User: I'd like to understand a computed minibinder against a DUF4864 domain-containing protein from Paracoccaceae, going through its mutations one round at a time. Here are the two sequences.
Target: MRCTVLAFGLALFCWAPAAAQETTVTADAGIRAVIEAQMQAFRAGDTGAAFSHASPMIQRMFGGVDGFERMVSGQYPMIWQPGDVRFLGLRQERGLPMQRILLKDSGGALHLFDYEMTESGGVWRINGVFPVEGETGA
Starting design: MSEEEKKERMEKAYDWLKKLLEENAEDLSQMTDLLLKEAYVKVQVEDAIKKFGAEGEEELKELFRKLYDEVIEEYKEEAAAQ

The two are predicted to dock like this:
């Protein structure tokens, strides 16, 4: 009874789950870094750098930096020239991380977005930016 | 420009846009954001206008929105049948 069974319990204690949780903590930091880098690229007028953070799907849909620029500047002017940004909660939806952002535009108006994140080649990418209804009448 | 030439340019722009939708149907079928959909419509119609010298941007946007919905619905139906 002082045997091999206790040794196998020790092997299970050497923790595939702990590695998975460590990866999750790193994912939070990686997601934040990518979103911050894209916003800094927009502030600097470096649309090529901003485009590089878009997912392969977004890059294919808009065909290149010019189409991407027209999309963001036309439909997301608050992201095209972002003011202050505050990172809120991070959740999973349909197996993808969704990072909530509170963003102040150049006119001082507040916008609430969910950034849908995907991982491609070991690197986080922005796969979509979804307005969040912050009003009761939505 | 003659009425025949205007129709021909519009038909070429429409055919180009249709092919673009078909090529991207899988990606577009997963997109639910109305702002992103409108951005896609705007960008692709502007490119088509520039590429073919077509006129009637608002008319082409309306046609493209309808085509977009038809192509994506058809794709989803085919995917569901498998």
């Amino acid at each position: 009874m002082r045997c091999t069974v206790l040794a196998f319990g020790l092997a299970l204690f050497c923790w595939a789950p702990a590695a998975a949780q460590e990866t999750t903590v790193t994912a939070d930091a990686g997601i934040r870094a990518v979103i911050e880098a894209q916003m800094q690229a927009f502030r600097a007028g470096d649309t090529g750098a901003a485009f590089s953070h878009a997912s392969p799907m977004i890059q294919r849909m808009f065909g290149g930096v010019d189409g991407f620029e027209r999309m963001v500047s036309g439909q997301y002017p608050m992201i095209w020239q972002p003011g202050d940004v505050r990172f809120l909660g991070l959740r999973q939806e349909r197996g993808l991380p969704m990072q909530r952002i509170l963003l102040k535009d150049s006119g001082g108006a507040l916008h609430l977005f969910d950034y849908e994140m995907t991982e491609s080649g070991g690197v986080w990418r922005i796969n979509g930016v979804f307005p969040v209804e912050g009003e009761t009448g939505a | 420009m003659s009425e025949e030439e205007k129709k021909e340019r519009m038909e070429k722009a429409y055919d180009w846009l249709k092919k673009l939708l078909e090529e991207n149907a899988e990606d577009l079928s997963q997109m639910t954001d109305l702002l992103l959909k409108e951005a896609y419509v705007k960008v692709q119609v502007e490119d088509a206008i520039k590429k073919f010298g077509a006129e009637g941007e608002e008319e082409l946007k309306e046609l493209f929105r309808k085509l977009y919905d038809e192509v994506i619905e058809e794709y989803k139906e085919e995917a569901a049948a498998q």
How does the starting design sit?

Expert: One caution first: every structure and every change in binding discussed here is a computational model's prediction, not an observation. In the model, the binder lays the end of helix 1, the loop after it and helix 2 against the target. The target offers a greasy helical patch (Met57, Met61, Phe62, Met71), and the binder's Leu28, Met31, Leu36, Ala39, Tyr40 and Val43 rest on parts of it. Around that patch the contacts are polar. The binder's Asp27 forms a salt bridge with the target's Arg60, Glu46 and Asp47 both pair with Arg70, and Asp33 hydrogen-bonds to Tyr76. Leu35 touches Tyr76 and Pro131.

User: The first round pairs D33G, in the loop, with L36I, in helix 2. Briefly: D33G plus L36I, and binding?

Expert: Predicted to impair it, so the starting design remains the current lead. Asp33 had hydrogen-bonded to the target's Tyr76 and touched Phe130; Gly33 has no lasting contact. Leu36 had rested on Met61, Phe62 and Met71, while Ile36 only grazes Tyr76. The likely reason is lost contact at both positions, since glycine has no side chain to offer and isoleucine, though equally greasy, is shaped differently from leucine. The pair can't tell us which change matters more.

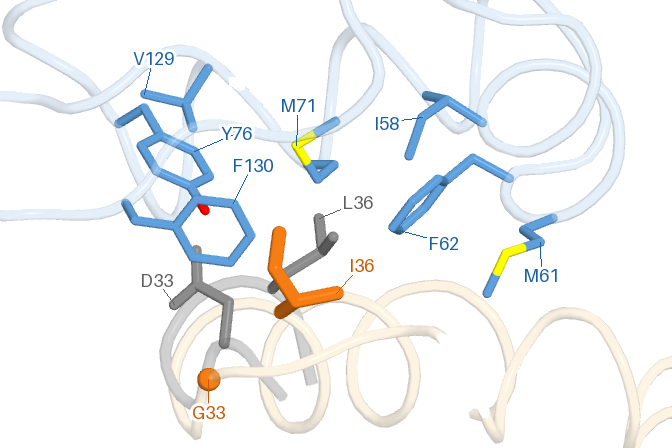
D33G and L36I near the target's Met61, Phe62, Met71, Tyr76 and Phe130, with old side chains in gray, new ones in orange and target residues in blue. In every panel, a dashed line is a polar contact in that particular model; a bond that most other predictions lack is treated as absent in the text.

User: Next is A39G, in the middle of helix 2. Does this variant retain, exceed or fall short of the current lead's binding?

Expert: It is predicted to exceed it, and A39G becomes the current lead. That may seem odd, because Ala39 touched the target's Phe62, Met71 and Gln75, and Gly39 makes only faint contact with them. Glycine also tends to loosen helices. But its small size may let the helix settle better against the target. Elsewhere in the model, Asp33 gains a hydrogen bond to the backbone of Val129 and Leu35's backbone gains one to Gln75, though Val43's backbone loses its bond to Arg70.

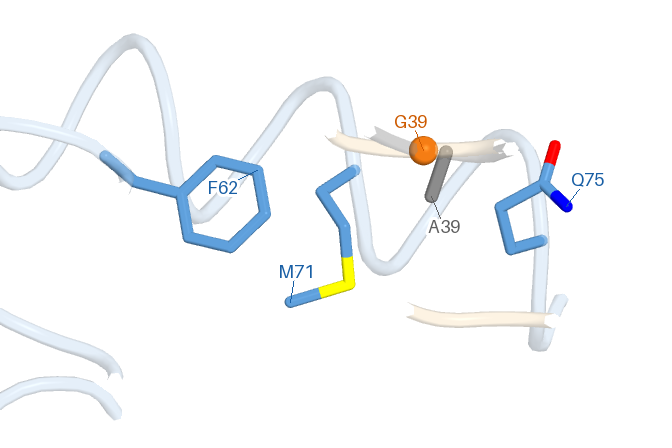
A39G beside the target's Phe62, Met71 and Gln75.

User: If we introduce N24R, near the end of helix 1, should we expect the binder to improve?

Expert: No, the prediction shows no meaningful change, so the current lead stays. Asn24 had no lasting contact with the target, and Arg24 gains a hydrogen bond to the backbone of Arg60. A plausible reason for the flat result is that a long, flexible, charged side chain gives up freedom and contact with water to make such a bond, leaving little net gain.

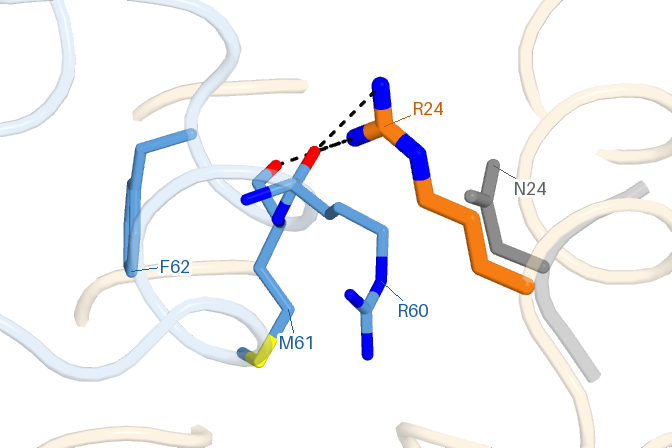
N24R near the target's Arg60, Met61 and Phe62.

User: quick q: do D33G and Y40I together, one in the loop and one in helix 2, make the binder bind better?

Expert: No, it is predicted to bind much worse, and the current lead stands. Asp33's hydrogen bonds to Tyr76 and to the backbone of Val129 disappear, leaving Gly33 just brushing Phe130. Ile40 still reaches Met61 and Phe62, as Tyr40 did, but it is no longer aromatic. Loss of Asp33's polar side chain is one likely contributor; how much each mutation costs can't be read from the pair.

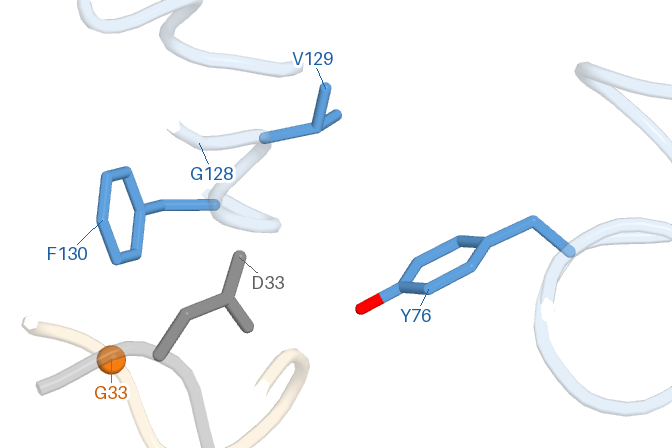
D33G by the target's Tyr76, Val129 and Phe130.

User: Then let's take Y40I by itself. Does it leave the target bound more firmly than the current lead does?

Expert: No, far less firmly, according to the model, so nothing is carried forward. Tyr40 lies across Met61 and Phe62; Ile40 keeps only Phe62. The probable reason is the loss of a large aromatic ring beside Phe62, which a smaller aliphatic side chain can't replace. This also shows that Y40I is enough to cause a large predicted loss without D33G.

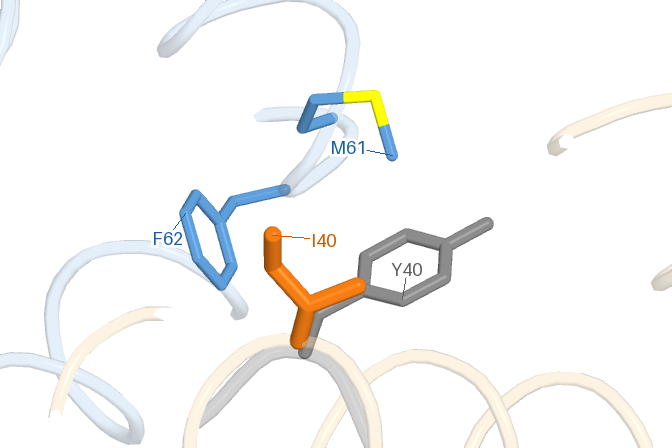
Y40I against the target's Met61 and Phe62.

User: Now two positions in helix 2. Briefly: L36G plus E46L, and binding?

Expert: Impaired, by a large predicted margin; the current lead is unchanged. Before the change, Leu36 covers Ile58, Met61, Phe62 and Met71, and Glu46 forms a salt bridge with Arg70. The model can't place the variant reliably, so its new contacts can't be described. The likely trouble is that glycine removes a central greasy side chain while leucine removes a charge that suits Arg70. The two effects aren't separated.

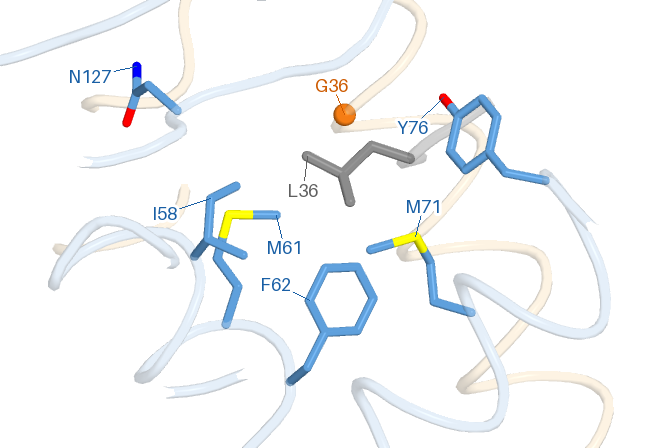
L36G near the target's Ile58, Met61, Phe62 and Met71.

User: The next round combines M31L, in the loop, with L36M, in helix 2. Does the variant retain, exceed or fall short of the current lead's binding?

Expert: It is predicted to exceed it, and both mutations go into the current lead. Leu31 keeps Met31's contact with Met61. Met36 still touches Ile58, Phe62 and Met71, gives up Met61, and its backbone hydrogen-bonds to Tyr76. Both swaps stay greasy, and methionine's flexible side chain may fit the groove between those residues well. Because they arrive together, neither can claim the gain.

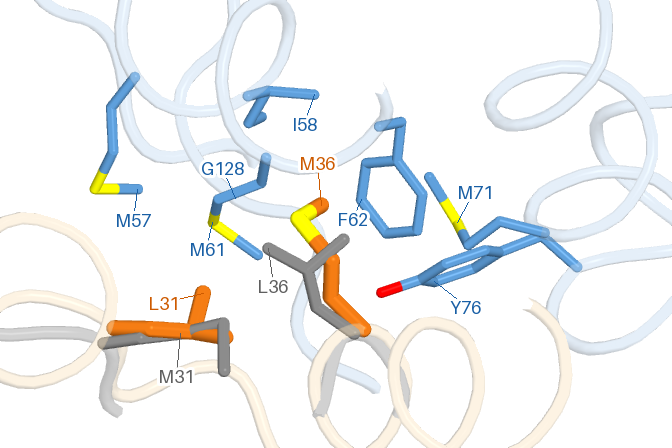
M31L and L36M near the target's Met57, Ile58, Met61, Phe62, Met71 and Tyr76.

User: If we introduce L28W, in helix 1, along with D33T, in the loop, should we expect improvement?

Expert: No, expect a steep decline by the model's reckoning; the current lead remains. Trp28 still touches Met61, as Leu28 did. Thr33 keeps Phe130 but loses Asp33's hydrogen bonds to Tyr76 and the backbone of Val129. The backbone bonds from Leu35 to Gln75 and from Met36 to Tyr76 go too, as does Glu38's contact with Gln75. Threonine's lack of charge and shorter reach may be part of the cause, but tryptophan's bulk can't be ruled out.

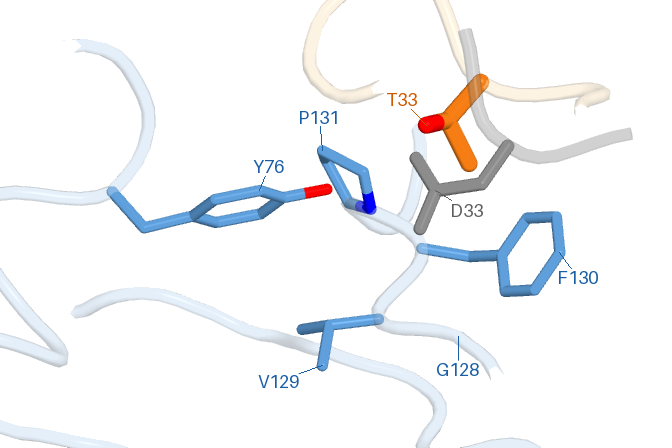
D33T near the target's Tyr76, Val129 and Phe130.

User: quick q: does E38M with G39E, side by side in helix 2, make the binder bind better?

Expert: No, much worse, in the prediction, and the current lead holds. Glu38 had touched Gln75, and Gly39 lay lightly against Phe62, Met71 and Gln75. The variant has no reliable modelled position, so its own contacts are unknown. A reasonable inference is that a large, charged glutamate doesn't suit a tight spot next to Phe62 and Met71, though E38M may also contribute.

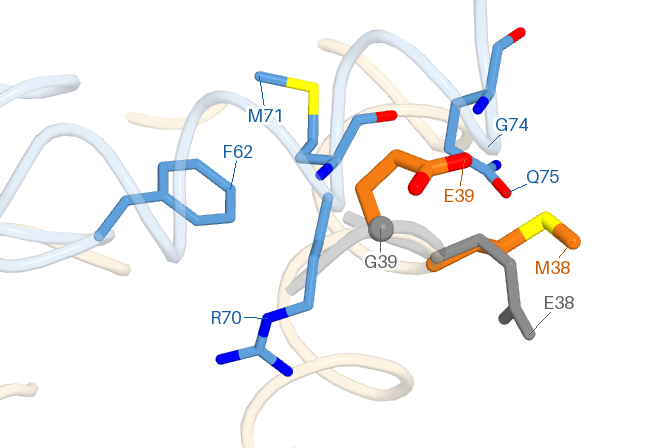
E38M and G39E, laid onto the earlier design's pose, near the target's Phe62, Met71 and Gln75.

User: What about L28I, alone in helix 1? Does it leave the target bound more firmly than the current lead does?

Expert: No, less firmly, the model predicts, so Leu28 stays in the current lead. Leu28 sits squarely against Met61, and Ile28 only skims it. Lys42's hydrogen bond to Gln75 is lost as well. The two side chains are the same size and equally greasy, so the difference probably lies in shape: isoleucine branches closer to the backbone and seems to reach Met61 less well.

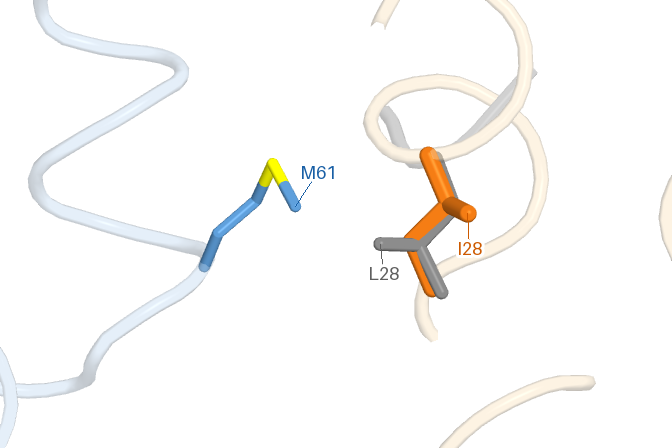
L28I beside the target's Met61.

User: Back to the tyrosine in helix 2. Briefly: Y40G and binding?

Expert: Strongly impaired, as predicted, with no change to the current lead. Tyr40 covers Met61 and Phe62, and glycine has no side chain with which to do that. The variant can't be placed with confidence, so nothing can be said about what it touches instead. Losing the whole aromatic side chain is the likely reason, in keeping with the isoleucine result here.

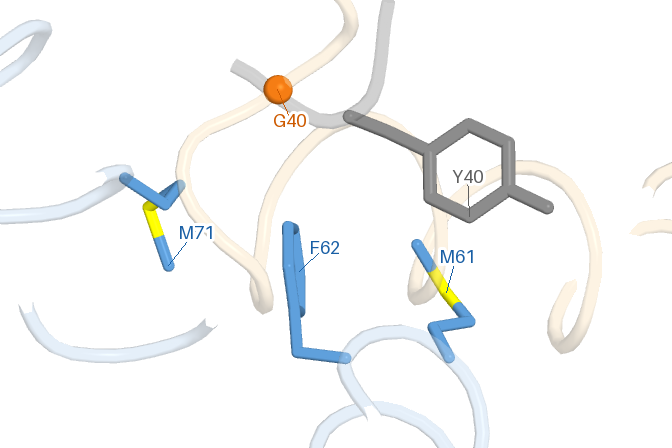
Y40G, laid onto the earlier design's pose, near the target's Met61, Phe62 and Met71.

User: Position 39 now holds glycine. Does the G39A variant retain, exceed or fall short of the current lead's binding?

Expert: It falls far short in the prediction, so Gly39 stays. Ala39 actually makes fuller contact with Phe62, Met71 and Gln75, and Met36 gains Tyr76. Against that, Leu35's backbone and Lys42 both lose their hydrogen bonds to Gln75. Even one added methyl group may hold the helix slightly away from its best position. More contact at one residue doesn't guarantee a better interface.

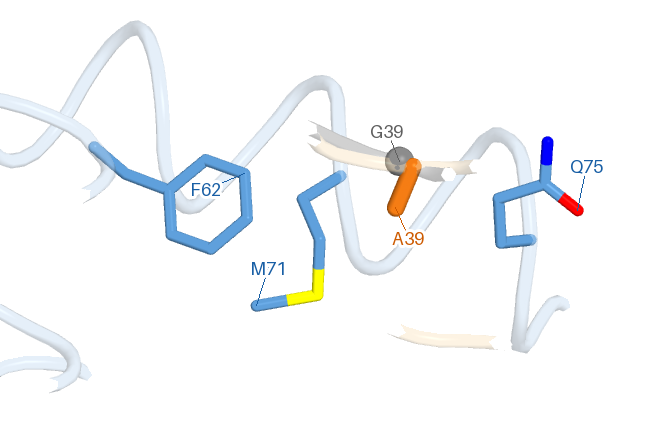
G39A beside the target's Phe62, Met71 and Gln75.

User: If we introduce L31K, in the loop, and E38D, in helix 2, should we expect the binder to improve?

Expert: No, expect a decline, on the model's evidence; the current lead is kept. Lys31 swaps Leu31's contact with Met61 for one with Met57, and adds a salt bridge with Glu116 and a hydrogen bond to the backbone of Asn127. Asp38, one carbon shorter than glutamate, hardly reaches Gln75, and Lys42 loses its bond there. The new polar contacts apparently don't repay what is lost, but the pair leaves the blame unassigned.

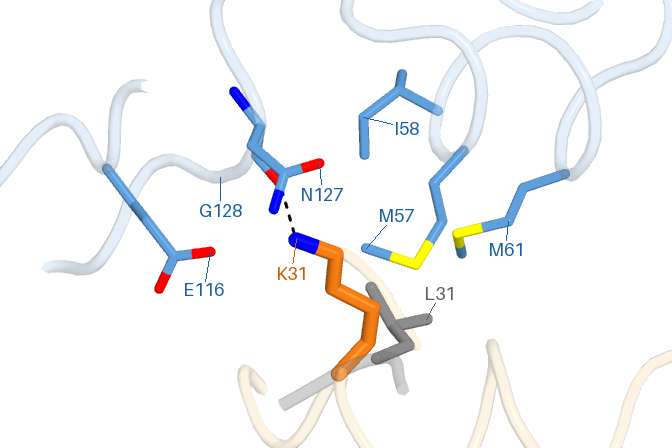
L31K near the target's Met57, Met61, Glu116 and Asn127.

User: quick q: do T32I, in the loop, and Y40L, in helix 2, make the binder bind better?

Expert: No, it's predicted to bind far worse, and the current lead stays put. Thr32 had only light contact with Arg94 and Phe130, and Ile32 keeps just the latter. Leu40 still touches Met61 and Phe62, yet Leu31 loses Met61, Leu35's backbone loses its bond to Gln75, and Glu38 loses contact with Gln75. The missing aromatic ring at position 40 is a likely factor, although T32I isn't tested separately.

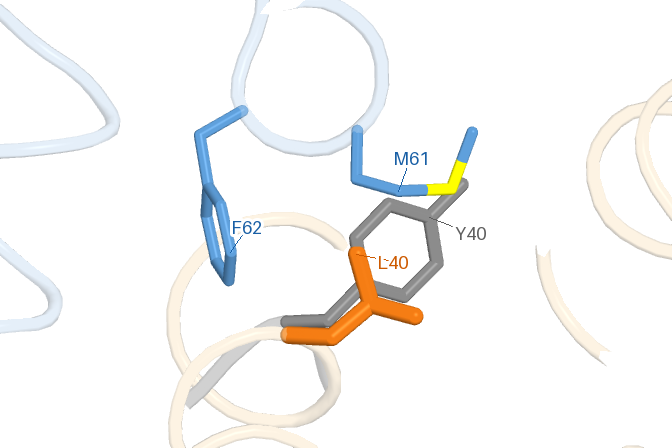
Y40L against the target's Met61 and Phe62.

User: And D33L, this time with nothing else changed? Does it leave the target bound more firmly than the current lead does?

Expert: No, much less firmly, says the prediction, and Asp33 remains in the current lead. Leu33 touches Gly128, Val129 and Phe130, more of the strand than Asp33 did. But it can't make Asp33's hydrogen bonds to Tyr76 and the backbone of Val129. Met36's backbone bond to Tyr76 is lost as well, along with contacts from Glu38 and Lys42 to Gln75. Greasy contact seems a poor substitute for a polar side chain here.

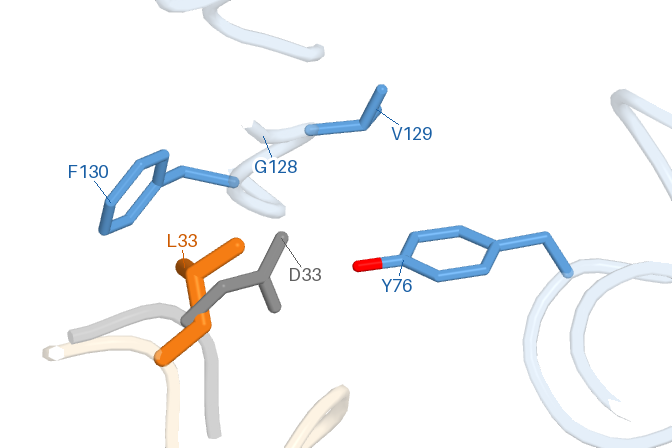
D33L near the target's Tyr76, Gly128, Val129 and Phe130.

User: Briefly: L28R, in helix 1, plus L31F, in the loop, and binding?

Expert: Severely impaired, in the model's view, so the current lead carries on. Leu28 and Leu31 both rest on Met61; Arg28 and Phe31 make no lasting contact with the target. Hydrogen bonds from Asp33, Leu35 and Met36 are also lost. The simplest inference is that Met61 loses two well-sized greasy partners at once, but the share due to each mutation is unknown.

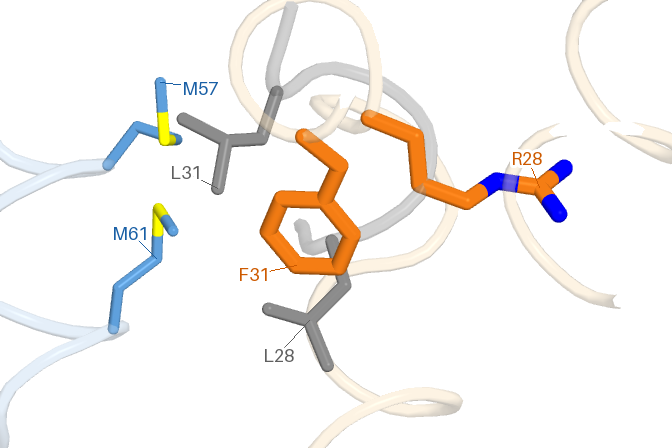
L28R and L31F near the target's Met57 and Met61.

User: Next, Q30V, in helix 1, with V43I, in helix 2. Does this variant retain, exceed or fall short of the current lead's binding?

Expert: It falls short, by prediction, and isn't carried forward. Residue 30 makes only slight contact with Met57 either way. Ile43 keeps Arg70 and Met71, trades Gly67 for Phe62, and its backbone gains a hydrogen bond to Arg70. Those contacts look at least as good as before, so they don't explain the decline.

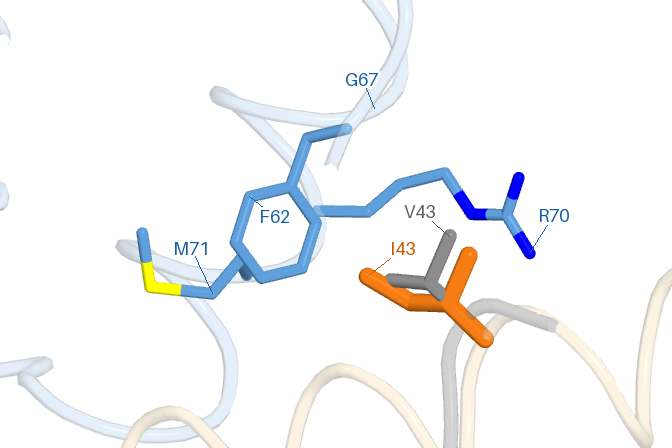
V43I near the target's Phe62, Gly67, Arg70 and Met71.

User: If we introduce N24R again, now with K61L in helix 3, should we expect improvement?

Expert: Yes, improvement is predicted, and the pair enters the current lead. Arg24 gains a hydrogen bond to the backbone of Met61 and contact with that residue, while Asp27 now also touches Arg60. Lys42 loses its bond to Gln75. Position 61 has no lasting target contact before or after. Arg24's extra reach may help, but N24R alone made little difference in an earlier lead and K61L isn't tried alone, so the source of the gain stays open.

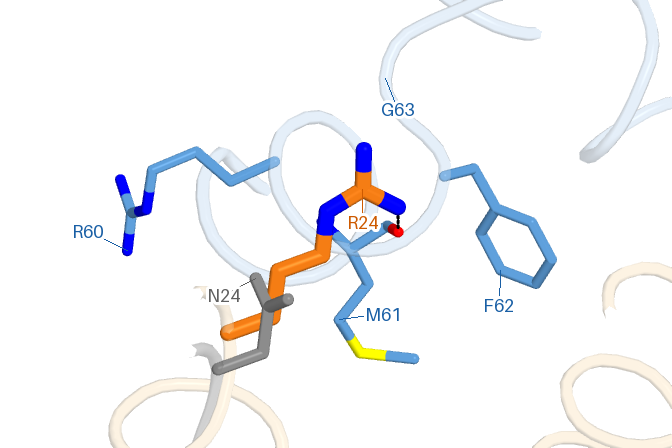
N24R near the target's Arg60, Met61 and Phe62.

User: Which design comes out on top, and how does it compare with the start?

Expert: The last one, carrying N24R, M31L, L36M, A39G and K61L. Its predicted binding is far better than the starting design's, and its modelled interface is confident. Whether it binds in reality is unknown.
Final design: MSEEEKKERMEKAYDWLKKLLEERAEDLSQLTDLLMKEGYVKVQVEDAIKKFGAEGEEELLELFRKLYDEVIEEYKEEAAAQ

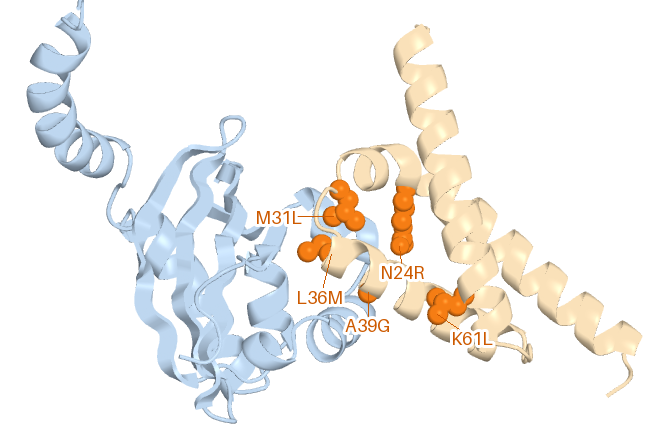
The whole final complex, with the target in pale blue, the binder in pale orange and the side chains that differ from the start as orange spheres.

User: So what does this target want from a binder?

Expert: The predictions favor a greasy, closely fitted center with polar contacts around it. Tyr40 is the clearest anchor: isoleucine and glycine each cost a great deal alone, and leucine fares no better alongside T32I. Keep an aromatic ring there, over Met61 and Phe62.

Position 39 favors glycine. Alanine alone is heavily penalized despite touching more of the target, and glutamate fails in a pair. Position 28 favors leucine against Met61; isoleucine is worse alone, and tryptophan and arginine do badly in pairs. Leucine at 31 and methionine at 36 arrive together in a better design, so their separate merits are uncertain, but the other residues tried at these positions all appear in weaker pairs.

Position 33 favors aspartate, for its hydrogen bonds to Tyr76 and the backbone of Val129. Leucine alone is much worse, and glycine and threonine appear only in losing pairs. Acids at 27, 46 and 47 suit the target's Arg60 and Arg70, though that rests mainly on the modelled salt bridges: only Glu46 is changed, and not alone. Asp47 also sits near the target's like-charged Asp66. Arginine at 24 looks acceptable and possibly helpful.

What to avoid, then, is bulk at 39, loss of the ring at 40, a greasy replacement for Asp33, and judging a mutation only by how many new contacts it makes.